# Nanobody design against a bacterial polyketide cyclase / dehydrase and lipid transport protein

Target sequence: MPHVPTGAPAGFVEYVYRKTFTVPFPSGQVWAWLNNPATFTEGQVWPFRVEFVGGGFEPGVLNVHHGPFMLFAGVIGEVREGEYRDLRYFYGSYALSPRFARPTRLQFWTRSVPEGTEVSLRVDSLVRRRFRGLWDAGQDLFWCRFPRWMASALGEG

Starting nanobody (VHH): QVQLQESGGGLVQPGGSLRLSCAASGRGFILVAISWFRQAPGKEREFVATADFIDGGTFYADSVQGRFTVSRDNAKNTVYLQMNSLKPEDTAVYYCAIFVYENLFLSNTYWGQGTQVTVSS

A model of the two together, with the target as the first chain:
């Protein structure tokens, strides 16, 4: 796994964003969607894209996340089929500079529930303390449409 | 357009040292980072080390921390990977990856053809 420095650099704090939601689809379908590389190469709008190097979502595979004002690179960590996927970033630049905020980890969990599938995600970041509020709002803005995107995509297929 | 040159591989005994280099040239891009990856036969390509050109940081995989050192020559847009205390498990093809912004909305990754490093007793 890539080494991420322990502790926060001077002027930075550790930040965690969490989101949990339920979609009315079987967990097998939700997991298949979440773990299909095409979801992130074809299902996203330009200029967002994920670049997979050497595979898909297998442990050890490089993921490069491209988007406006963002470039993140990381390696898939532990994968528990149907349950959990870990992505650890070794480089992250938001707003063209990691001196304001840099994501360090993205995790997904899925589990079957009576209403369908419960999906949880967690984003870890190192954030300059003065920038934390803006970063928090940015994470919320970015992820707020994710449940609708997932539900729409699964409903179409 | 980004041009990439990499060099420095070879055969070395355990405990030995090698130095790899990776240089970026061309116009019309912002150099973000130059990173090293490696791939052993039958394994996935794995991260080794990176040098950040925006903020000046360096990052290493756990398996090489303390043995490998990344240094930069900003004037030449070149990154050097100094590999010390080499072990047989470091044997792999080493790839340079150059991360750039071509504008604020478009980023790209450029990959080298790879350089063989063999550590053999």
């Amino acid at each position: 796994m890539p080494h991420v420095p322990t502790g926060a650099p001077a002027g930075f704090v550790e930040y965690v964003y969490r989101k949990t939601f339920t979609v009315p689809f079987p967990s097998g379908q939700v997991w298949a969607w979440l773990n299909n590389p095409a979801t992130f190469t074809e299902g996203q709008v330009w200029p967002f894209r994920v670049e997979f190097v050497g595979g898909g979502f297998e442990p050890g595979v490089l993921n490069v996340h491209h988007g406006p004002f963002m470039l993140f690179a990381g390696v898939i960590g532990e994968v528990r089929e149907g349950e959990y996927r870990d992505l650890r970033y070794f480089y992250g630049s938001y707003a063209l500079s990691p001196r304001f905020a840099r994501p360090t980890r993205l995790q997904f969990w899925t589990r079957s529930v009576p209403e369908g599938t419960e999906v949880s995600l967690r984003v870890d970041s190192l954030v300059r303390r003065r920038f934390r509020g803006l970063w928090d709002a940015g994470q919320d803005l970015f992820w707020c449409r994710f449940p609708r995107w997932m539900a729409s995509a699964l409903g179409e297929g | 357009q980004v041009q990439l040159q990499e060099s420095g591989g070879g055969l070395v005994q355990p405990g030995g040292s090698l130095r790899l280099s990776c240089a970026a040239s061309g116009r019309g891009f912002i150099l973000v980072a130059i990173s090293w990856f490696r791939q052993a036969p039958g394994k996935e390509r794995e991260f080794v080390a990176t040098a950040d050109f925006i903020d000046g940081g360096t990052f290493y995989a756990d398996s090489v921390q303390g043995r490998f050192t990344v240094s930069r020559d900003n004037a030449k847009n070149t990154v050097y990977l100094q590999m010390n205390s080499l072990k047989p498990e470091d044997t792999a093809v080493y790839y340079c990856a150059i991360f750039v912004y071509e504008n604020l909305f478009l980023s790209n990754t450029y990959w080298g053809q790879g350089t063989q490093v063999t550590v053999s007793s």

The site is a largely hydrophobic stretch of the target's strands, including Leu62, Val64, Leu71, Ala73, Phe90 and Tyr91, bordered by charged residues, loops and the N-terminus. The starting nanobody covers it with all three CDRs and part of its framework. Numbering is sequential along each chain, not an antibody scheme. Substitutions and unlabelled residues are the binder's, and target residues are marked as such. All structures and binding effects here are a model's predictions, not measurements.

Candidate 1 carries p.Ile54Leu + p.Phe99Trp. Ile54 in CDR2 touches target Ser97 and Pro98, and Phe99 in CDR3 lies on target Val64, Leu71 and Ala73. Predicted affinity increases over the start, making this the running best. Leu54 moves to target Leu96, Trp99 keeps the same partners, and Ala33, Thr50 and Asp52 gain contacts with target Tyr91. The larger indole may cover the hydrophobic patch more fully, though either substitution could be responsible.

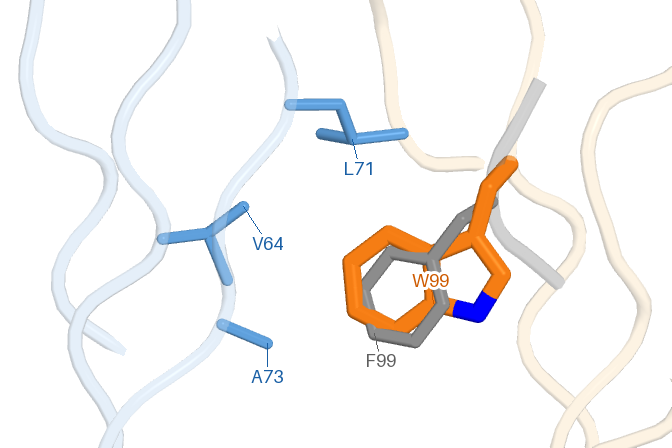
Close-up of p.Phe99Trp with target Val64, Leu71 and Ala73, showing the old side chain in gray, the new one in orange and the target's residues in blue. In every panel, a dashed line is a polar contact in that particular model; the text goes by what most predictions agree on, which may be fewer bonds.

Candidate 2 combines p.Ala33Pro + p.Leu54Ile + p.Leu106Arg. Ala33 in CDR1 rests on target Tyr91, Leu54 on target Leu96, and Leu106 in CDR3 on target Trp46. It ranks far worse than the running best. The binder shifts: Pro33 has no stable partner, Ile54 meets target Pro9 and Arg102, and Arg106 sits near target Arg49. Charge repulsion and a proline-constrained CDR1 are both plausible causes.

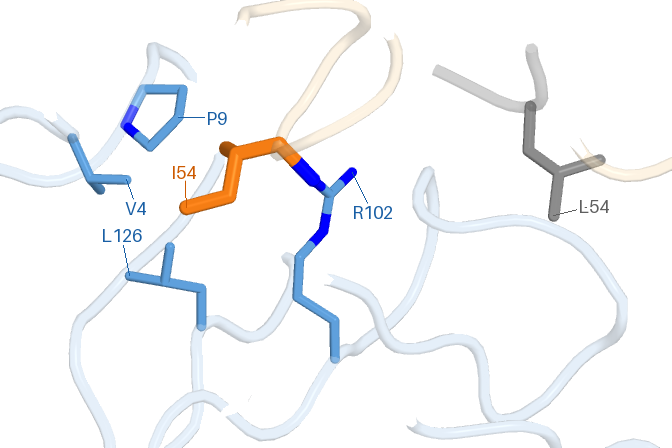
Close-up of p.Leu54Ile with target Val4, Pro9, Arg102 and Leu126, the old binder overlaid on the new pose.

Candidate 3 alters CDR3 with p.Leu104Ser + p.Ser107Lys. Leu104 lies against target Phe69, and their backbones share a hydrogen bond. Ser107 hydrogen-bonds to target Arg49, His66 and Met70 and touches target Leu71. Computed binding goes down sharply, and the model cannot place the binder reliably. Lysine may be too long for the serine's niche and unwelcome near target Arg49, while Ser104 gives up hydrophobic surface.

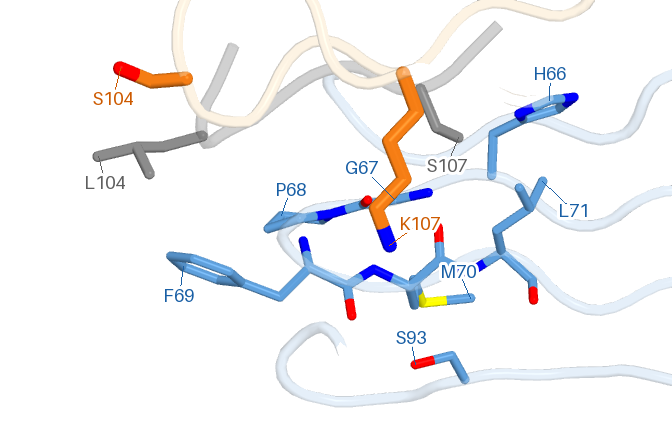
Close-up of p.Ser107Lys and p.Leu104Ser with target His66 through Leu71 and Ser93, the variant overlaid on the earlier pose.

Candidate 4 has p.Leu54Phe + p.Ser107Thr. Leu54 touches target Leu96, while Ser107 holds its hydrogen bonds beside target His66. Predicted affinity is essentially unchanged, so candidate 1 remains the running best. Phe54 still meets target Leu96. Thr107 keeps the bonds to target Arg49 and His66, though not to target Met70. Both replacements appear tolerable because they preserve the original chemistry, one hydrophobic and the other a small alcohol.

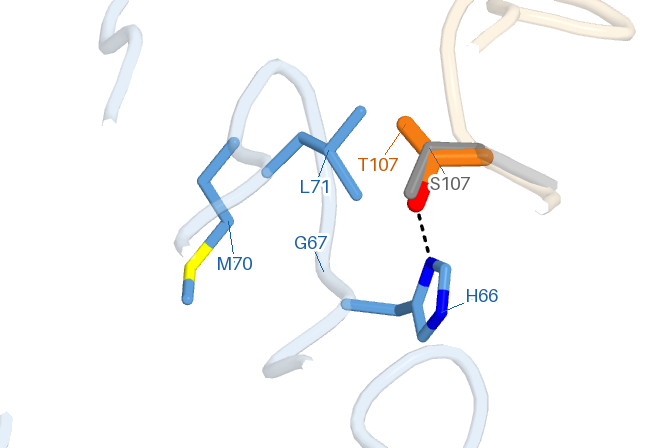
Close-up of p.Ser107Thr with target His66, Gly67, Met70 and Leu71.

Candidate 5 introduces p.Ile30Arg + p.Phe59Val + p.Thr109Val. Ile30 in CDR1 has no lasting contact, Phe59 in CDR2 leans on target Tyr91, and Thr109 in CDR3 hydrogen-bonds to target Glu51. This design ranks better and becomes the running best. Arg30 remains free, Val59 settles on target Phe90, and Val109 only grazes target Glu51. Asp55 gains a salt bridge to target Arg102, and Trp99 reaches target Leu62. The smaller residue at 59 may let CDR2 seat better, but its effect is not isolated.

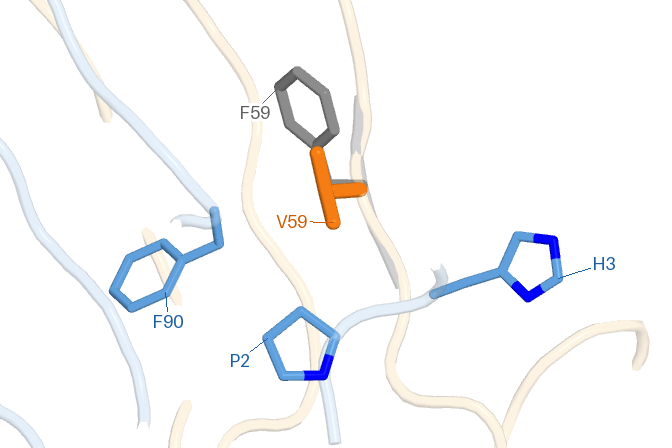
Close-up of p.Phe59Val with target Pro2, His3 and Phe90, the old binder overlaid on the new pose.

Candidate 6 changes CDR3 through p.Tyr101Trp + p.Leu104Gly + p.Phe105Leu. Tyr101 covers target Met70 and Leu71, bonding to the latter's backbone. Leu104 touches target Phe69 and Leu96, and Phe105 touches target Pro68 and Phe69. Predicted affinity decreases. Trp101 meets only target Ser93, Gly104 disengages, and Leu105 keeps just target Phe69. Losing the tyrosine's hydrogen bond along with hydrophobic packing probably loosens the loop.

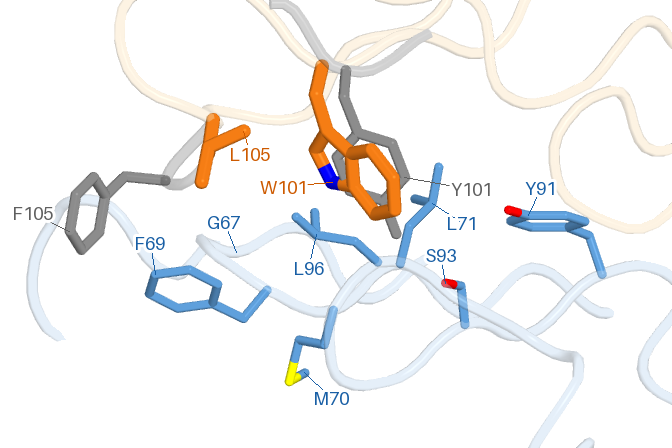
Close-up of p.Tyr101Trp and p.Phe105Leu with target Gly67, Phe69, Met70, Leu71, Tyr91, Ser93 and Leu96.

Candidate 7 pairs p.Ser35Asn + p.Tyr101Asn. Ser35 in CDR1 just brushes target Phe90, and Tyr101 is anchored on target Met70 and Leu71. It ranks worse than the running best. Asn35 finds no steady partner, Asn101 only skims target Tyr94 and Ala95, and Phe37 and Thr50 lose target Phe90. Asparagine is presumably too short and polar to replace the tyrosine ring.

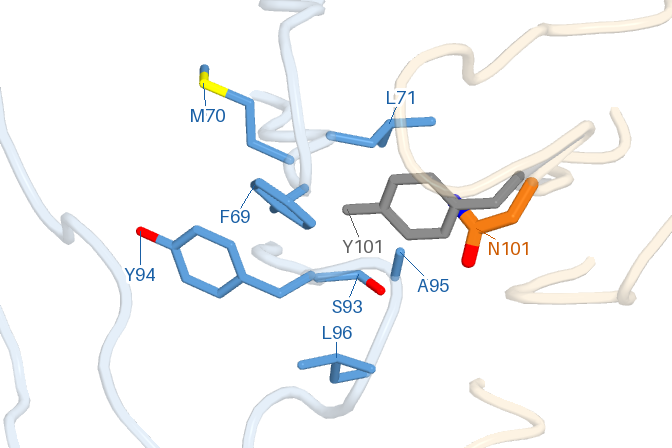
Close-up of p.Tyr101Asn with target Phe69, Met70, Leu71 and Ser93 through Leu96.

Candidate 8 contains p.Ser35Leu + p.Asp52Val + p.Val59Asn. Ser35 lightly touches target Phe90, Val59 sits against it, and Asp52 in CDR2 meets target Tyr91. Computed binding goes down a long way. Leu35 and Asn59 both contact target Phe90, Asn59 bonds to the backbone of target His3, and Val52 stays on target Tyr91. However, framework Phe37 and Phe47 lose target Phe90, so added bulk at 35 may displace better packing. Val52 also removes an acid near a basic part of the target.

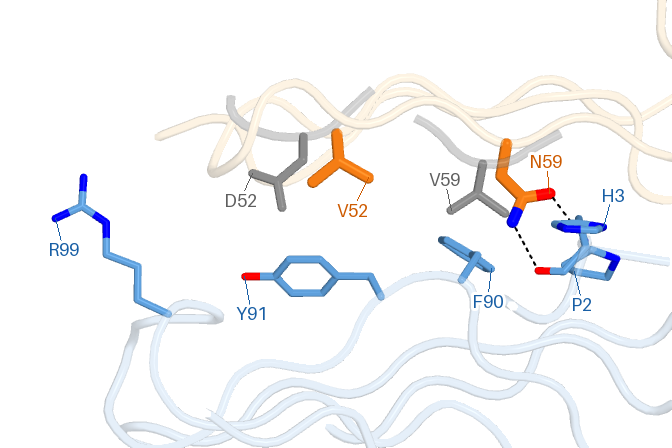
Close-up of p.Val59Asn and p.Asp52Val with target Pro2, His3, Phe90, Tyr91 and Arg99.

Candidate 9 carries p.Phe53Met + p.Asn103Gly + p.Leu106Gly. Phe53 in CDR2 and Asn103 in CDR3 have no stable contacts, and Leu106 only grazes target Arg49. Computed binding goes up, and this becomes the running best. Met53 and Gly103 stay free, Gly106 skims target Gly67 and Pro68, and Phe105 gains target Trp46. Tyr101 now bonds to the backbone of target Met70 instead of Leu71, while Leu104 loses its backbone bond to target Phe69. The glycines may let CDR3 bend into a better fit, although the contacts alone do not explain the gain.

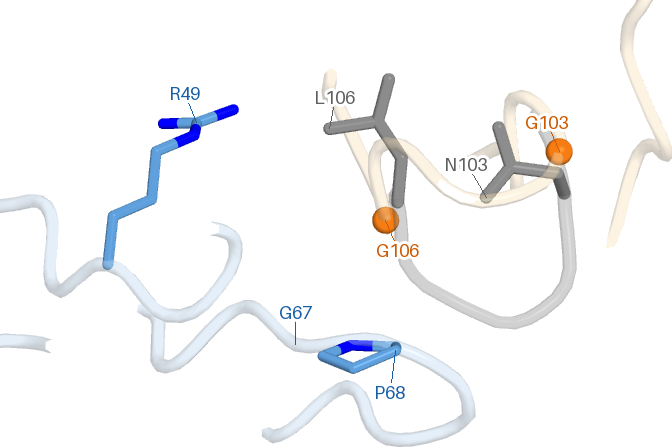
Close-up of p.Leu106Gly and p.Asn103Gly with target Arg49, Gly67 and Pro68.

Candidate 10 combines p.Tyr101Arg + p.Ser107Asp + p.Val109Ile. Tyr101 now spans target Phe69, Met70, Leu71 and Leu96. Ser107 bonds to target Arg49 and His66, and Val109 brushes target Glu51 and His66. Predicted affinity decreases steeply. Arg101 and Asp107 both hydrogen-bond to target Ser93, Ile109 remains marginal, and Asn108 loses its bond to target Arg49. The charged pair seems a poor exchange for aromatic packing and the serine's bonds.

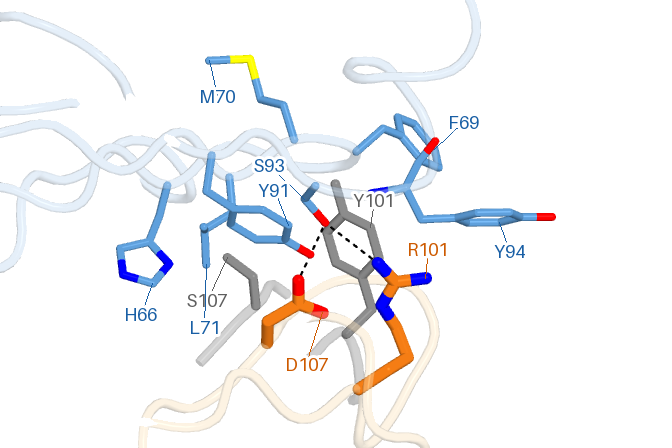
Close-up of p.Tyr101Arg and p.Ser107Asp with target His66, Phe69, Met70, Leu71, Tyr91, Ser93 and Tyr94.

Candidate 11 has p.Leu104Ser + p.Phe105Met. Leu104 makes slight contact with target Pro47, and Phe105 rests on target Trp46. The result ranks worse. Neither new side chain holds a contact, and Tyr101 trades its packing on target Leu71 for a backbone hydrogen bond there. The loop tip likely benefits from hydrophobic bulk, perhaps especially a ring against the tryptophan.

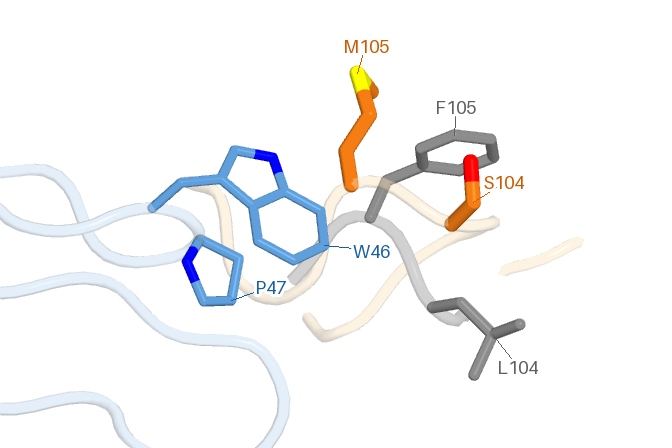
Close-up of p.Phe105Met and p.Leu104Ser with target Trp46 and Pro47.

Candidate 12 introduces p.Tyr101Leu + p.Ser107Pro. Tyr101 lies across target Phe69 to Leu71, and Ser107 bonds to target Arg49 and His66. Computed binding goes down by a wide margin. Leu101 hardly reaches target Ala95, while Pro107 touches target Leu71 but loses the hydrogen bonds. Proline has neither a backbone NH nor a hydroxyl, and leucine lacks tyrosine's reach, so both probably weaken the loop's hold.

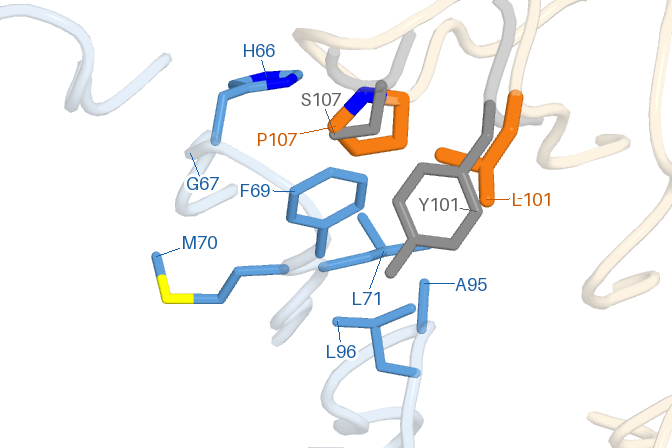
Close-up of p.Ser107Pro and p.Tyr101Leu with target His66, Gly67, Phe69, Met70, Leu71, Ala95 and Leu96.

Candidate 13 brings together p.Tyr101Met + p.Phe105Val + p.Ser107Glu. The original residues engage target Phe69 to Leu71, target Trp46, and target Arg49 and His66, respectively. It ranks much worse. In a shifted pose, Met101 meets target Ala95, Val105 meets target Phe69, and Glu107 bonds to the backbones of target Leu71 and Ala95. The long glutamate appears to find new partners at the expense of the loop's original seating, with neither aromatic ring left to hold it.

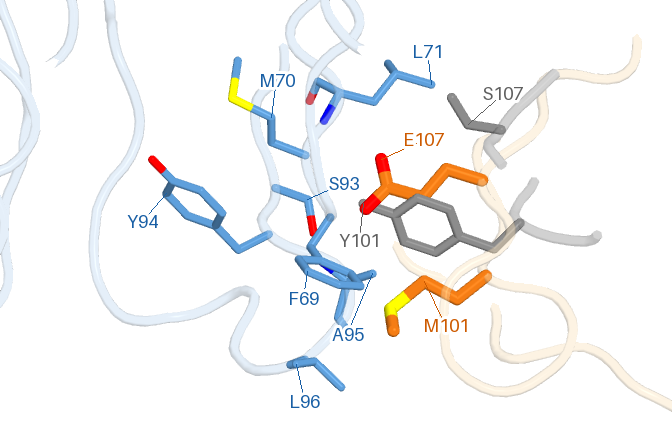
Close-up of p.Ser107Glu and p.Tyr101Met with target Phe69, Met70, Leu71 and Ser93 through Leu96.

Candidate 14 contains p.Ser35Tyr + p.Trp99Tyr + p.Val109Ser. Trp99 covers target Val64, Leu71, Ala73 and Phe90. Ser35 grazes target Phe90, and Val109 grazes target Glu51 and His66. Predicted affinity decreases greatly. Tyr35 occupies target Ala73, Phe90 and Tyr91, while Tyr99 turns toward target Glu51 and hydrogen-bonds to it, as does Ser109. Phe37 loses target Phe90, and Asp62 loses its salt bridge to target Arg88. Bulk at 35 may crowd the center, and the new polar bonds do not appear to compensate.

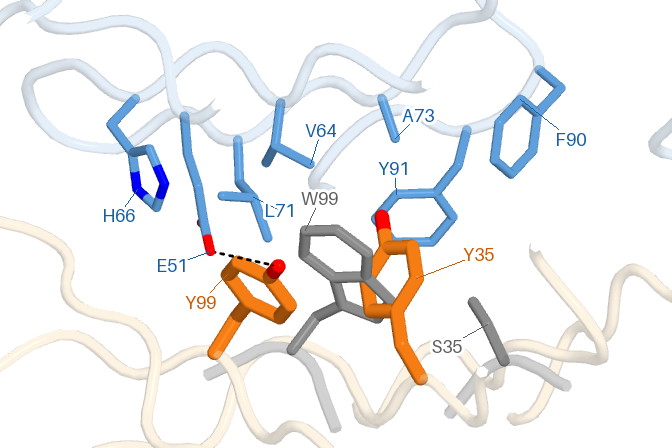
Close-up of p.Trp99Tyr and p.Ser35Tyr with target Glu51, Val64, His66, Leu71, Ala73, Phe90 and Tyr91.

Candidate 15 carries p.Val59Phe + p.Trp99Phe + p.Tyr101Trp. Val59 touches target Pro2 and Phe90, Trp99 covers the central patch, and Tyr101 packs against target Met70 and its neighbors while bonding to its backbone. This design ranks far worse. Phe59 loses target Pro2, Phe99 loses target Val64, and Trp101 loses target Leu71, Leu96 and the hydrogen bond. Aromatic character alone seems insufficient, with ring size and shape likely mattering too.

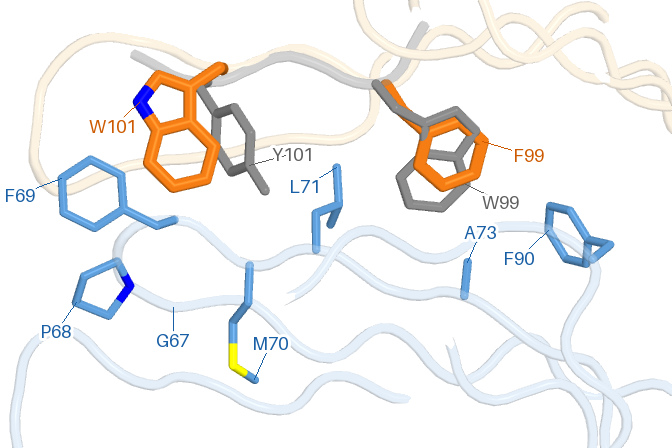
Close-up of p.Tyr101Trp and p.Trp99Phe with target Gly67 through Leu71, Ala73 and Phe90.

Candidate 16 pairs p.Thr50Lys + p.Trp99Tyr. Thr50 in CDR2 and Trp99 both touch target Phe90, and Trp99 extends over target Val64, Leu71 and Ala73. Computed binding goes down markedly. Lys50 lies along target Phe90 and Tyr91 and bonds to the former's backbone, while Tyr99 falls short of target Val64. Asp62 loses target Arg88, and Phe105 loses target Trp46. A charge against aromatic rings and a smaller ring at 99 may both contribute.

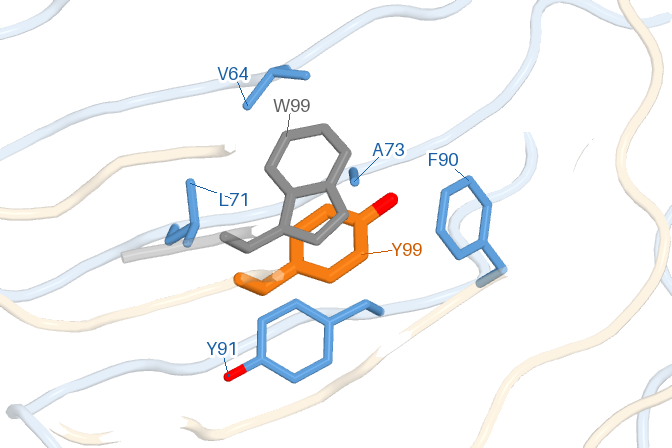
Close-up of p.Trp99Tyr with target Val64, Leu71, Ala73, Phe90 and Tyr91.

Candidate 17 has p.Ser35Arg + p.Asp55Arg. Ser35 sits at the edge of target Phe90, and Asp55 in CDR2 forms salt bridges with target Arg99 and Arg102. Predicted affinity decreases drastically, and no dependable binding geometry emerges. Arg55 presumably turns attraction into repulsion, while Arg35 would push a large charged group into the hydrophobic center.

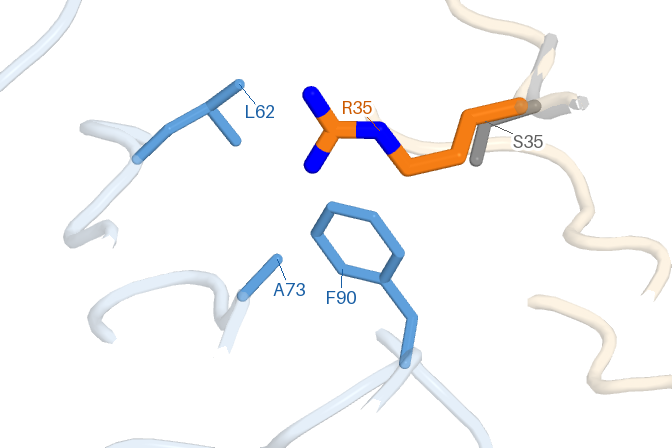
Close-up of p.Ser35Arg with target Leu62, Ala73 and Phe90, the variant overlaid on the earlier pose.

The best design overall is candidate 9, which ranks far better than the start and has a confidently modelled interface. It accumulates p.Ile30Arg + p.Phe53Met + p.Ile54Leu + p.Phe59Val + p.Phe99Trp + p.Asn103Gly + p.Leu106Gly + p.Thr109Val.

Final sequence: QVQLQESGGGLVQPGGSLRLSCAASGRGFRLVAISWFRQAPGKEREFVATADMLDGGTVYADSVQGRFTVSRDNAKNTVYLQMNSLKPEDTAVYYCAIWVYEGLFGSNVYWGQGTQVTVSS

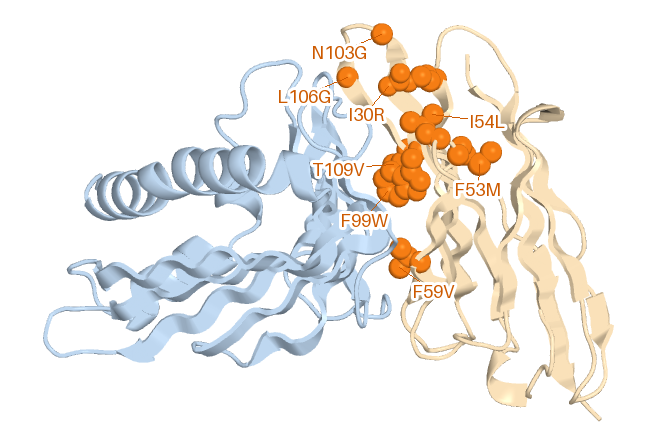
The final complex, with the target in pale blue, the binder in pale orange and side chains that differ from the start as orange spheres.

For this target, the predictions favor a hydrophobic center held by polar contacts at its edges. Trp99 covers target Val64, Leu71, Ala73 and Phe90, supported by framework Phe37, Phe47 and Trp111 around target Leu62 and Phe90. Compact Val32, Ala33, Thr50 and Val59 fit against target Phe90 and Tyr91. In CDR3, the preferred residues are tyrosine at 101 across target Phe69 to Leu71, phenylalanine at 105 against target Trp46, and serine or threonine at 107 beside target Arg49 and His66, with glycine suiting 103 and 106. Asp52, Asp55 and Asp62 match target Arg99, Arg102 and Arg88, while Tyr60 and Asp62 bond to the target's N-terminal backbone.

The predictions disfavor designs that enlarge Ser35, replace Trp99 or Tyr101, shrink Leu104 and Phe105, put proline or a charge at 107, or bring positive charge near the target's arginines. Because every candidate changes several residues, these preferences are inferred from combinations rather than established for single positions.